Client: The target is the recombination enhancement, RecA-dependent nuclease from unclassified Caudoviricetes.

Target sequence: MSIDYSTFAFPKGSPKIKKKVQIKNKTNKLAYKEKKRESILTDNMERCYICGSKKCDIHEIFGGCRRQKSIEHKLVIPVCRHDHSNIRNFENWLHKTAQKKFEETHTREEFIKEFGKSFI

Starting binder: DESLKEEFRQLIEEFEELPPEDESPSSPPISRFFKDFYEFVQEGLVEDEEEMRNHIRLMREVKERYERLLEKRRQ

The predicted pose of the binder on its target:
């Protein structure tokens, strides 16, 4: 004589909100800070990439939706405020030199996959 | 254009003749930006003369800023 326990199944659905999302965001912020301290374009993050001045901000070579990928691949440069205000005038060239450096260890196809097109 | 490339090369030479800012051998007077651009020029990867002129103009401005820094250091 067995008891029938099938009348109520637990709802499967607890939601999707996951500590995983919180953990991912926290890990991303830490990785973001660490990656901003290094660049494949220069060995010196304490001096402006353009003029050599101290007191720099960090500029991501590819912006917008590609900003995180620039940081992930260390395609960042230190830039003083003065030169940062003019950096748009050299954006096309900065894209090219960053691509050239990335391609020393990756293929053109990998670059296009990450950044959407070839600049060279 | 060969004349723009020569102008850029001469500016690099003039800049490299300036003394370092702080006596450190790891702090050369000319920045990584201009060395990287010169490499692009030598490889034939700069197609736009206006881009070359803009970089020459920027290099002259940066050199003038560096010269003023050196002058203040002597005072």
């Amino acid at each position: 004589m067995s008891i029938d326990y099938s009348t109520f199944a637990f709802p499967k659905g607890s939601p999707k909100i996951k500590k995983k999302v919180q953990i991912k965001n926290k890990t991303n912020k830490l990785a973001y800070k660490e990656k901003k301290r290094e660049s494949i374009l220069t060995d010196n993050m304490e001096r402006c990439y353009i003029c050599g001045s101290k007191k720099c901000d960090i500029h991501e070579i590819f912006g917008g939706c590609r900003r995180q990928k620039s940081i992930e691949h260390k395609l960042v440069i230190p830039v003083c405020r003065h030169d940062h205000s003019n950096i748009r005038n050299f954006e096309n060239w900065l894209h090219k030199t960053a691509q050239k450096k990335f391609e020393e260890t990756h293929t053109r196809e990998e670059f296009i996959k990450e950044f959407g097109k070839s600049f060279i | 254009d060969e004349s723009l490339k020569e102008e850029f090369r001469q500016l690099i030479e003039e800049f490299e003749e300036l003394p370092p800012e702080d006596e450190s051998p790891s702090s050369p007077p000319i920045s990584r930006f201009f060395k990287d651009f010169y490499e692009f020029v030598q490889e034939g990867l700069v197609e736009d003369e206006e881009e070359m002129r803009n970089h020459i103009r920027l290099m002259r401005e940066v050199k003038e800023r560096y010269e003023r820094l050196l002058e203040k250091r002597r005072q």

Consultant: The structures and binding effects here are all estimates from structure prediction, and none is measured.

Client: The first candidate is Phe34→Ile/Glu43→Asp, in the binder's second helix. Phe34 grazes target Ile50, and Glu43 forms a salt bridge with target Lys100. Suppose I claim it binds better than the starting design. Do you agree?

Consultant: I disagree; it is predicted to bind worse. Asp43 keeps the bridge, but Ile34 makes no steady contact. The binder shifts, and its Ser31 loses hydrogen bonds to the target backbone at Tyr49 and Ile50. Either mutation could be responsible.

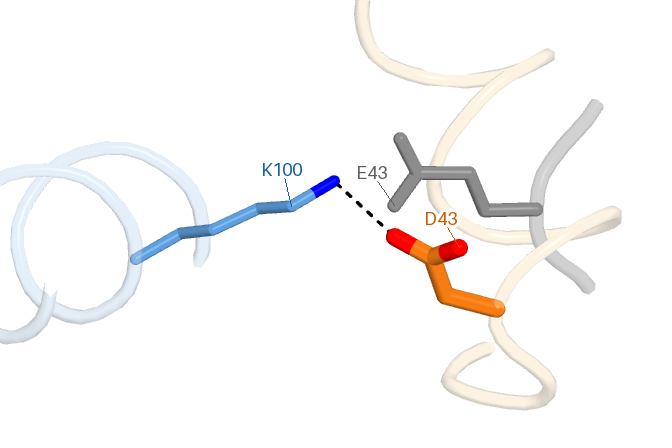
Glu43→Asp beside target Lys100, with the old side chain gray, the new one orange and target residues blue. In every panel, a dashed line is a polar contact in that particular model; the description keeps to bonds found in a majority of the models.

Client: Asp36, in the same helix, hydrogen-bonds to target Tyr49 and rests against Trp93. Is binding up, down or flat after Asp36→Ser?

Consultant: Down, in the prediction. Serine only brushes target Thr97, and binder Phe33 loses its backbone hydrogen bond to target Tyr49. Serine is probably too short to replace aspartate here.

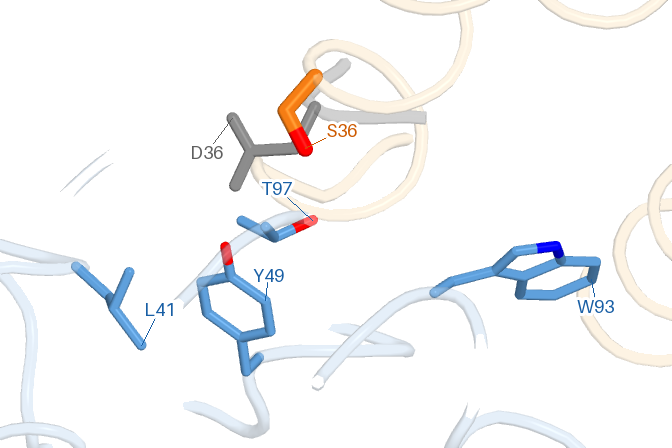
Asp36→Ser with target Tyr49, Trp93 and Thr97.

Client: Binder loop residue Glu21 pairs with target Arg47. What is the impact of Glu21→Asp?

Consultant: Predicted binding strength decreases. Asp21 keeps the salt bridge, but binder Asp22 loses its own to Arg47, while Glu23 gains one with target Lys54. The shorter side chain may rearrange the loop unfavorably.

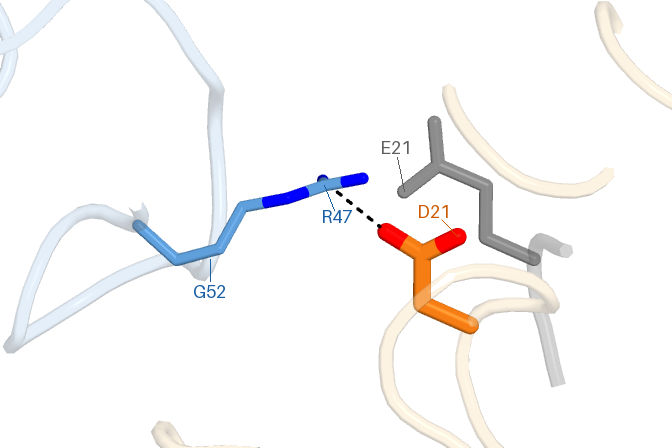
Glu21→Asp near target Arg47 and Gly52.

Client: In the binder's second helix, Phe37 and Phe40 both lie against target Trp93, and Phe40 also meets Lys96, Thr97 and Lys100. Would Phe37→Met/Phe40→Tyr disrupt binding?

Consultant: No, it is expected to enhance binding, and this becomes the baseline. Both new residues contact Trp93, and Tyr40 hydrogen-bonds to Lys96. The pose shifts: binder Arg32 gains a hydrogen bond to target Tyr49's backbone, and the loop's bridges to Arg47 disappear. A ring with a polar tip plausibly suits a tryptophan beside a lysine, though Met37 may share the credit.

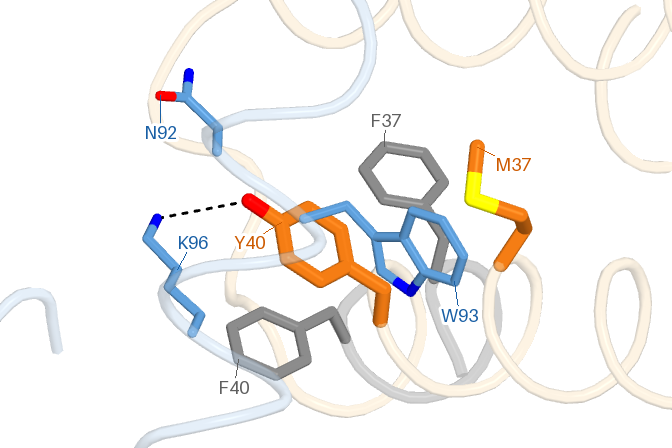
Phe37→Met/Phe40→Tyr near target Asn92, Trp93 and Lys96, with the old binder laid onto the new pose.

Client: Take Tyr40→Lys, replacing that contact with target Trp93 and Lys96. Would you agree that it beats the baseline?

Consultant: No, it is modelled as binding far worse. Those contacts vanish, the pose moves, and Lys40 lies near target Lys100. Lost ring packing and repulsion between positive charges probably both contribute.

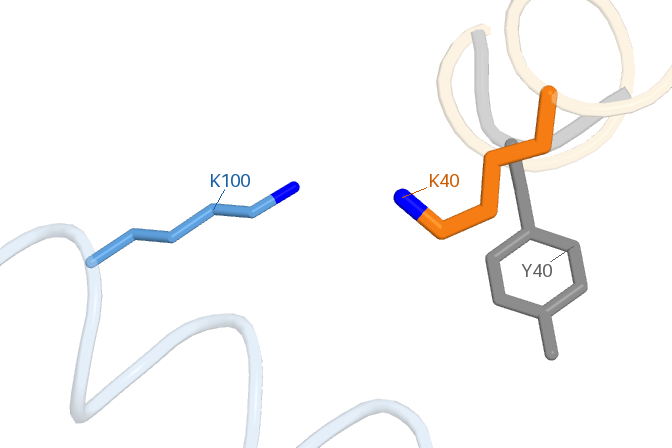
Tyr40→Lys near target Lys100, with the old binder laid onto the new pose.

Client: Glu16, in the binder's first helix, has no steady contact. Phe33, in the second, nestles against target Ile50, Phe90 and Trp93. Up, down or flat for Glu16→Val/Phe33→Ser?

Consultant: Down, by computation. In a shifted pose, Val16 reaches target Phe8, and Ser33 hydrogen-bonds to the backbone of Tyr49 and Ile50. Ser33 still touches Trp93 but misses Phe90. Polar bonds may be poor compensation for a ring in a hydrophobic patch, although Val16's role is unresolved.

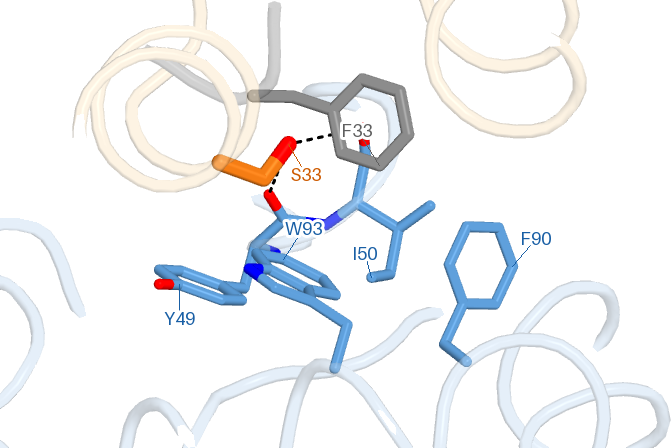
Phe33→Ser among target Tyr49, Ile50, Phe90 and Trp93.

Client: How does Glu16→Asp/Glu51→Leu affect binding? Glu16 makes no lasting contact, and Glu51, in the binder's third helix, skims target Asn92 and Lys96.

Consultant: Predicted strength falls sharply. The new residues touch about as little as the old, but the binder moves and its Arg32 and Tyr40 lose their hydrogen bonds. Removing an acid near Lys96 might matter, but the local contacts don't settle it.

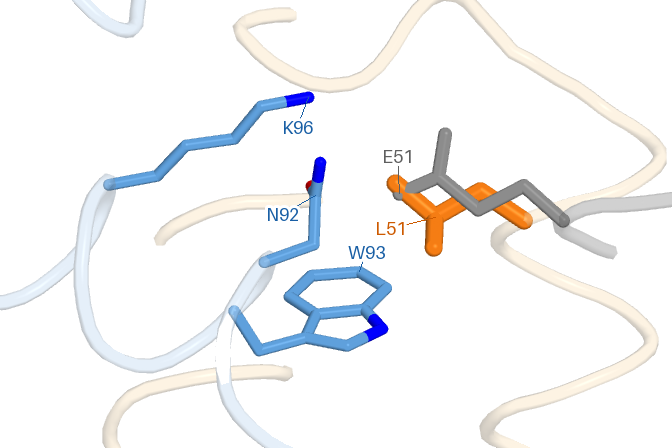
Glu51→Leu near target Asn92, Trp93 and Lys96.

Client: Would Lys35→Gln/Arg65→Tyr disrupt binding? Lys35, in the binder's second helix, has no steady partner. Arg65, in the third, lies on target Cys51 and His82 and forms a salt bridge with Asp83.

Consultant: Yes, severe disruption is predicted. Gln35 finds no partner, Tyr65 retains only Cys51, and the pose shifts. A neutral ring may suit the area around Asp83 poorly, but the two mutations' effects can't be separated.

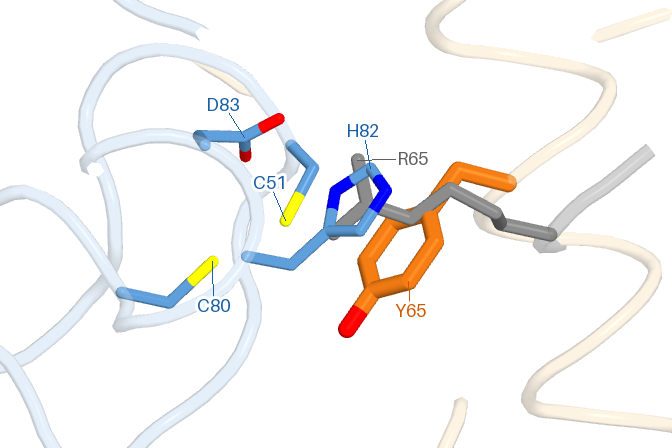
Arg65→Tyr with target Cys51, His82 and Asp83.

Client: Now Lys35→Arg alone, at that position without steady contact. Say I call it a better binder than the baseline. Agree or disagree?

Consultant: Disagree; it is computed to bind far worse. Arg35 has no steady contact either, yet the pose changes. The contacts don't explain this, and it cautions against blaming only Tyr65 in the previous candidate.

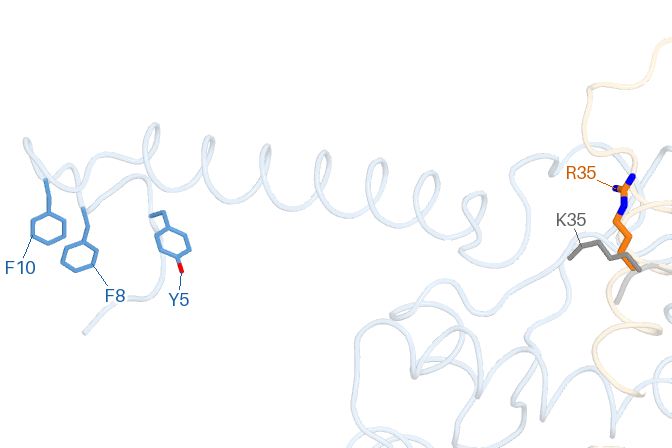
Lys35→Arg with target Tyr5, Phe8 and Phe10.

Client: Phe15 and Tyr38, in the binder's first and second helices, make no regular target contact. Which way does binding go with Phe15→Leu/Tyr38→Leu?

Consultant: Steeply down, the prediction says. Neither leucine engages the target, but the pose shifts and binder Arg32 and Tyr40 lose their hydrogen bonds. The rings may support the binder's own fold.

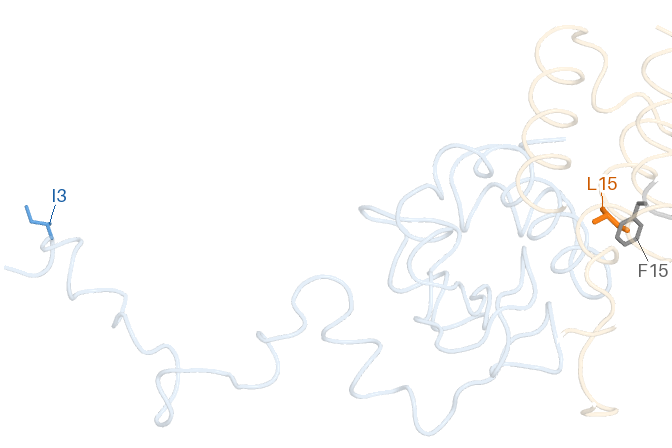
Phe15→Leu with target Ile3.

Client: Arg32, in the binder's second helix, leans on target Tyr49 and hydrogen-bonds to its backbone. Glu51 lightly touches target Asn92 and Lys96. Identify the impact of Arg32→Gly/Glu51→Gln.

Consultant: Predicted binding decreases greatly, and the complex is too uncertain to read contacts from. Glycine removes the side chain and may loosen the helix, while glutamine removes a charge. Either could matter.

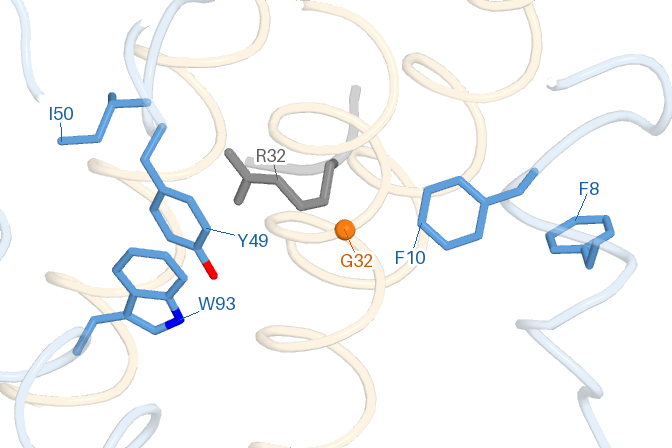
Arg32→Gly with target Tyr49, Ile50 and Trp93.

Client: Pro29, early in the binder's second helix, sits against target Arg47 and Gly52. Would Pro29→Ala disrupt binding?

Consultant: No, modelled binding improves, so this joins Met37 and Tyr40 in the baseline. Ala29 only grazes target Cys48, Tyr49, Ile50 and Gly52. However, binder Ser26 now contacts Gly52 and hydrogen-bonds to its backbone, and Glu51 settles against target Asn92. Removing proline's rigid ring may let this stretch fit the target loop better.

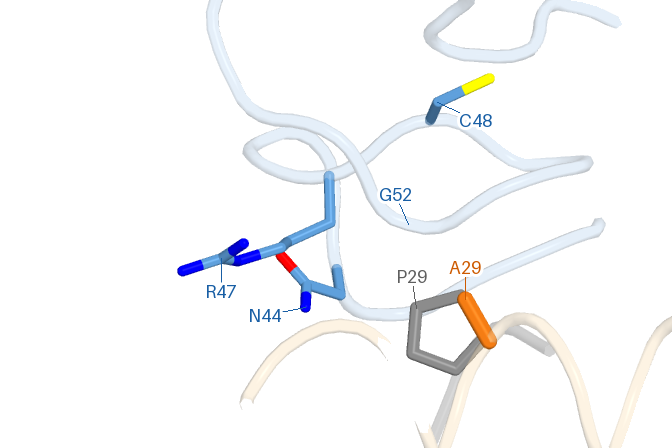
Pro29→Ala near target Arg47, Cys48 and Gly52.

Client: Tyr40 now meets target Asn92, Trp93 and Lys96, while Arg65 still meets Cys51, His82 and Asp83. Is it fair to claim that Tyr40→Leu/Arg65→Phe beats the baseline?

Consultant: No, it is expected to bind far worse. Leu40 touches only Lys96, Phe65 only His82, and the shifted binder loses Ser26's hold on target Gly52. This fits a preference for a ring at 40 and against one at 65, without apportioning the loss.

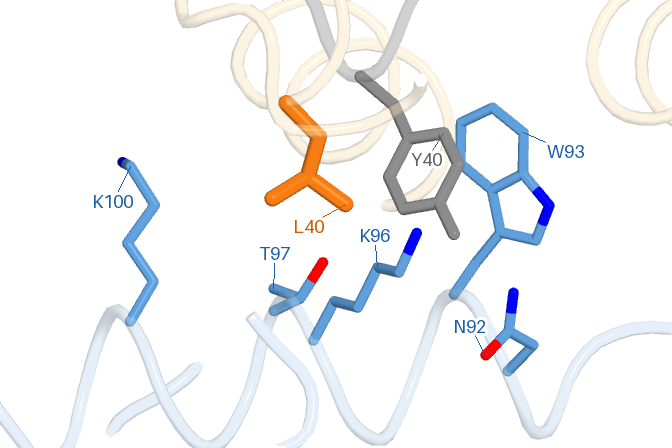
Tyr40→Leu near target Asn92, Trp93 and Lys96.

Client: Ile30, in the binder's second helix, contacts target Cys51. Up, down or flat after Ile30→Val?

Consultant: Flat, as predicted, so the baseline keeps isoleucine. Valine also reaches Cys51, suggesting that the extra carbon adds little.

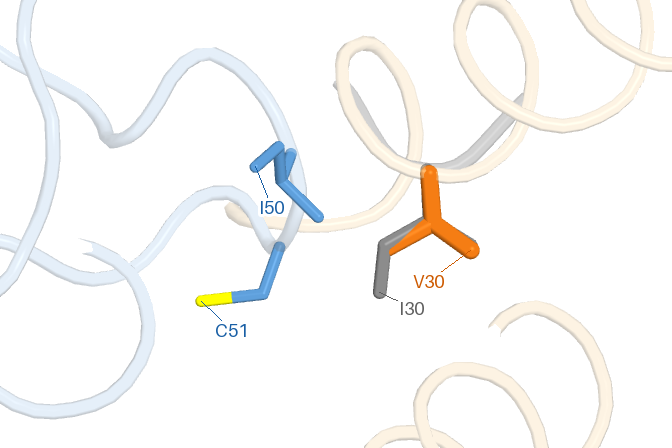
Ile30→Val beside target Ile50 and Cys51.

Client: Binder loop residue Pro25 just brushes target Arg47. What does Pro25→Asp do to binding strength?

Consultant: It decreases in the model. Asp25 gains packing and a salt bridge with Arg47, while binder Glu51 loses contact with target Asn92. Perhaps the bridge doesn't repay the loss of proline's loop stiffening.

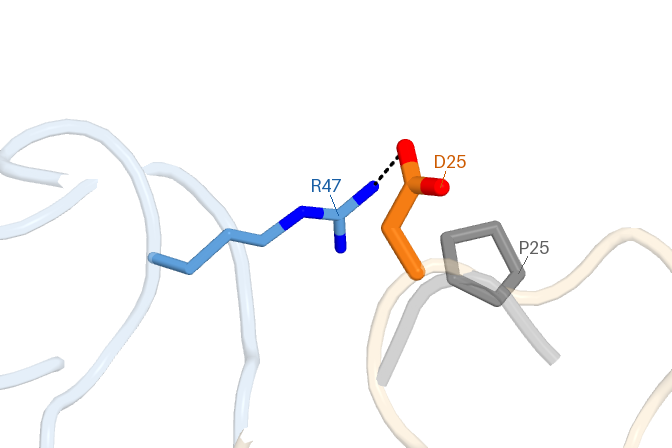
Pro25→Asp beside target Arg47.

Client: Would Arg32→Trp/Leu58→Ile disrupt binding? Arg32 holds target Tyr49, and Leu58, in the binder's third helix, lies against target Asn89 and Phe90.

Consultant: Yes, heavily, according to the prediction. Ile58 keeps both contacts, but Trp32 meets target Lys12 instead, and the displaced binder loses Ser26's bond to target Gly52. Losing arginine's grip on Tyr49 is the likelier cause, though it isn't isolated.

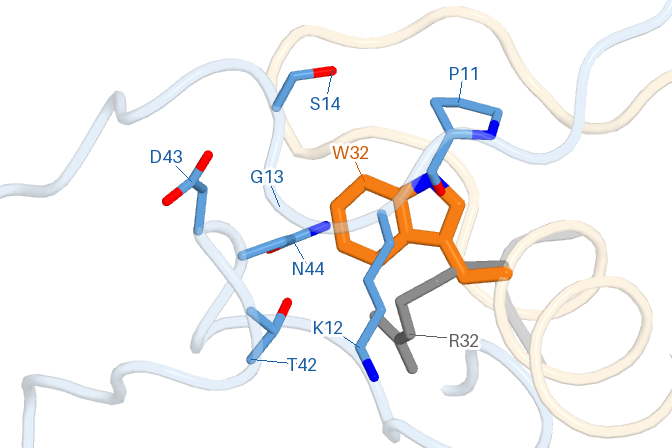
Arg32→Trp near target Pro11, Lys12 and Gly13, with the old binder laid onto the new pose.

Client: Binder loop residue Leu45 rests on target Lys96 and bonds to it through its own backbone. Arg65 contacts target Cys51, His82 and Asp83. My claim is that Leu45→Gln/Arg65→Lys outdoes the baseline. Agreed?

Consultant: No, predicted binding is about equal, and the baseline stays. Gln45 keeps the backbone bond and adds a hydrogen bond to target Lys100. Lys65 trades the Asp83 bridge for hydrogen bonds to Ser53 and Cys51's backbone. That bridge therefore seems replaceable, at least alongside Gln45.

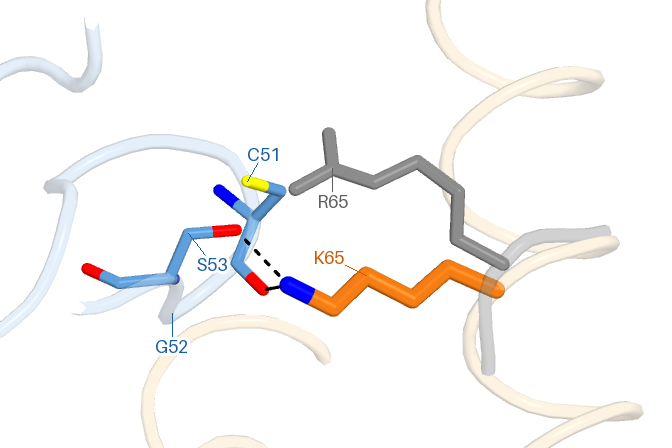
Arg65→Lys near target Cys51, Gly52 and Ser53, with the old binder laid onto the new pose.

Client: Glu6, in the binder's first helix, has no steady target contact. Is binding up, down or flat with Glu6→Arg?

Consultant: Flat in the computation, so it isn't adopted. Arg6 also stays clear of the target, probably too distant for the charge reversal to matter.

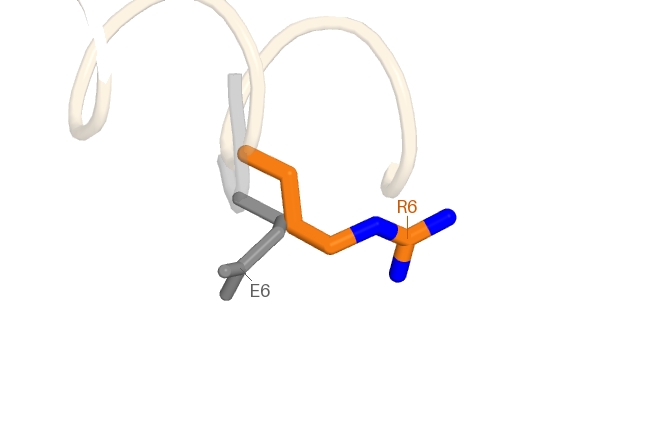
Glu6→Arg, with no target residue near enough to draw.

Client: Arg57, in the binder's third helix, grazes target Asn89. What is the effect of Arg57→Glu?

Consultant: Predicted strength is essentially unaffected, and the baseline stands. Glu57 has no steady contact. Binder Glu61 gains a hydrogen bond to target His82 but approaches the like-charged Asp83, effects that may cancel.

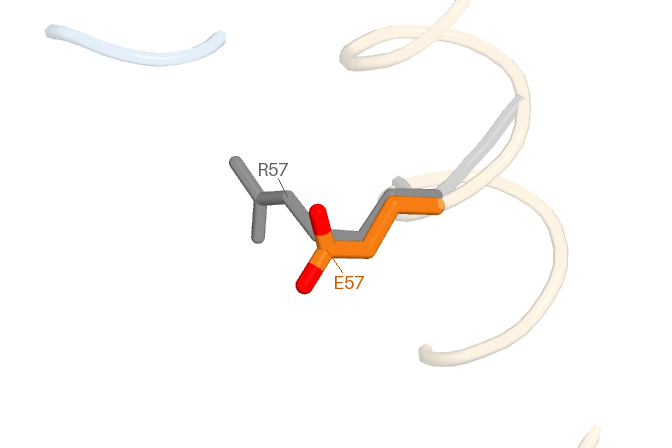
Arg57→Glu, with the old binder laid onto the new pose and no target residue near enough to draw.

Client: Which design comes out best overall?

Consultant: The one carrying Pro29→Ala/Phe37→Met/Phe40→Tyr. It is predicted to bind far better than the start, with a confidently modelled interface.

Final sequence: DESLKEEFRQLIEEFEELPPEDESPSSPAISRFFKDMYEYVQEGLVEDEEEMRNHIRLMREVKERYERLLEKRRQ

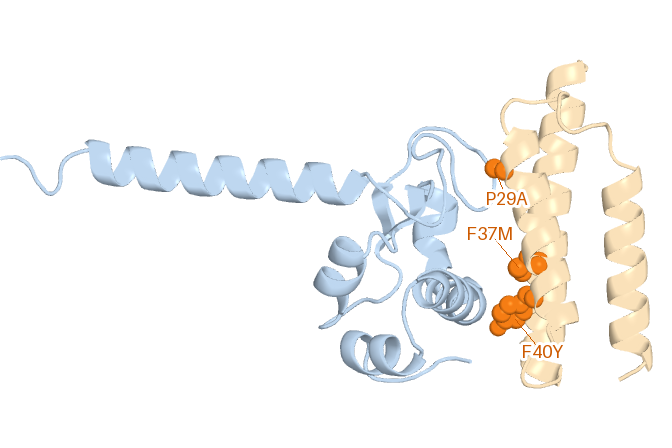
The final complex, with the target pale blue, the binder pale orange and the mutated side chains as orange spheres.

Client: What does this target want from a binder?

Consultant: The predictions favor hydrophobic cover around target Ile50, Phe90 and Trp93, supplied by binder Phe33, Met37, Tyr40 and Leu58, with Asp36 also against Trp93. Position 40 favors an aromatic ring, with tyrosine adding a hydrogen bond to target Lys96. Binder acids Glu43 and Glu47 complement target Lys100 and Lys96.

Along the target loop from Tyr49 to Gly52, they favor hydrogen bonds to its backbone from binder Ser26 and Arg32, alanine over proline at 29, and isoleucine or valine at 30. Position 65 appears to suit a long, positively charged side chain.

They argue against lysine at 40, serine at 36 and chasing salt bridges to target Arg47. Less certainly, since these mutations came in pairs, they disfavor rings at 65 and replacing Arg32, Phe33 or Glu51. Lack of contact doesn't make a position free: binder 6 and 57 tolerate charge reversal, but mutating Lys35, or Phe15 and Tyr38 together, brings large predicted losses.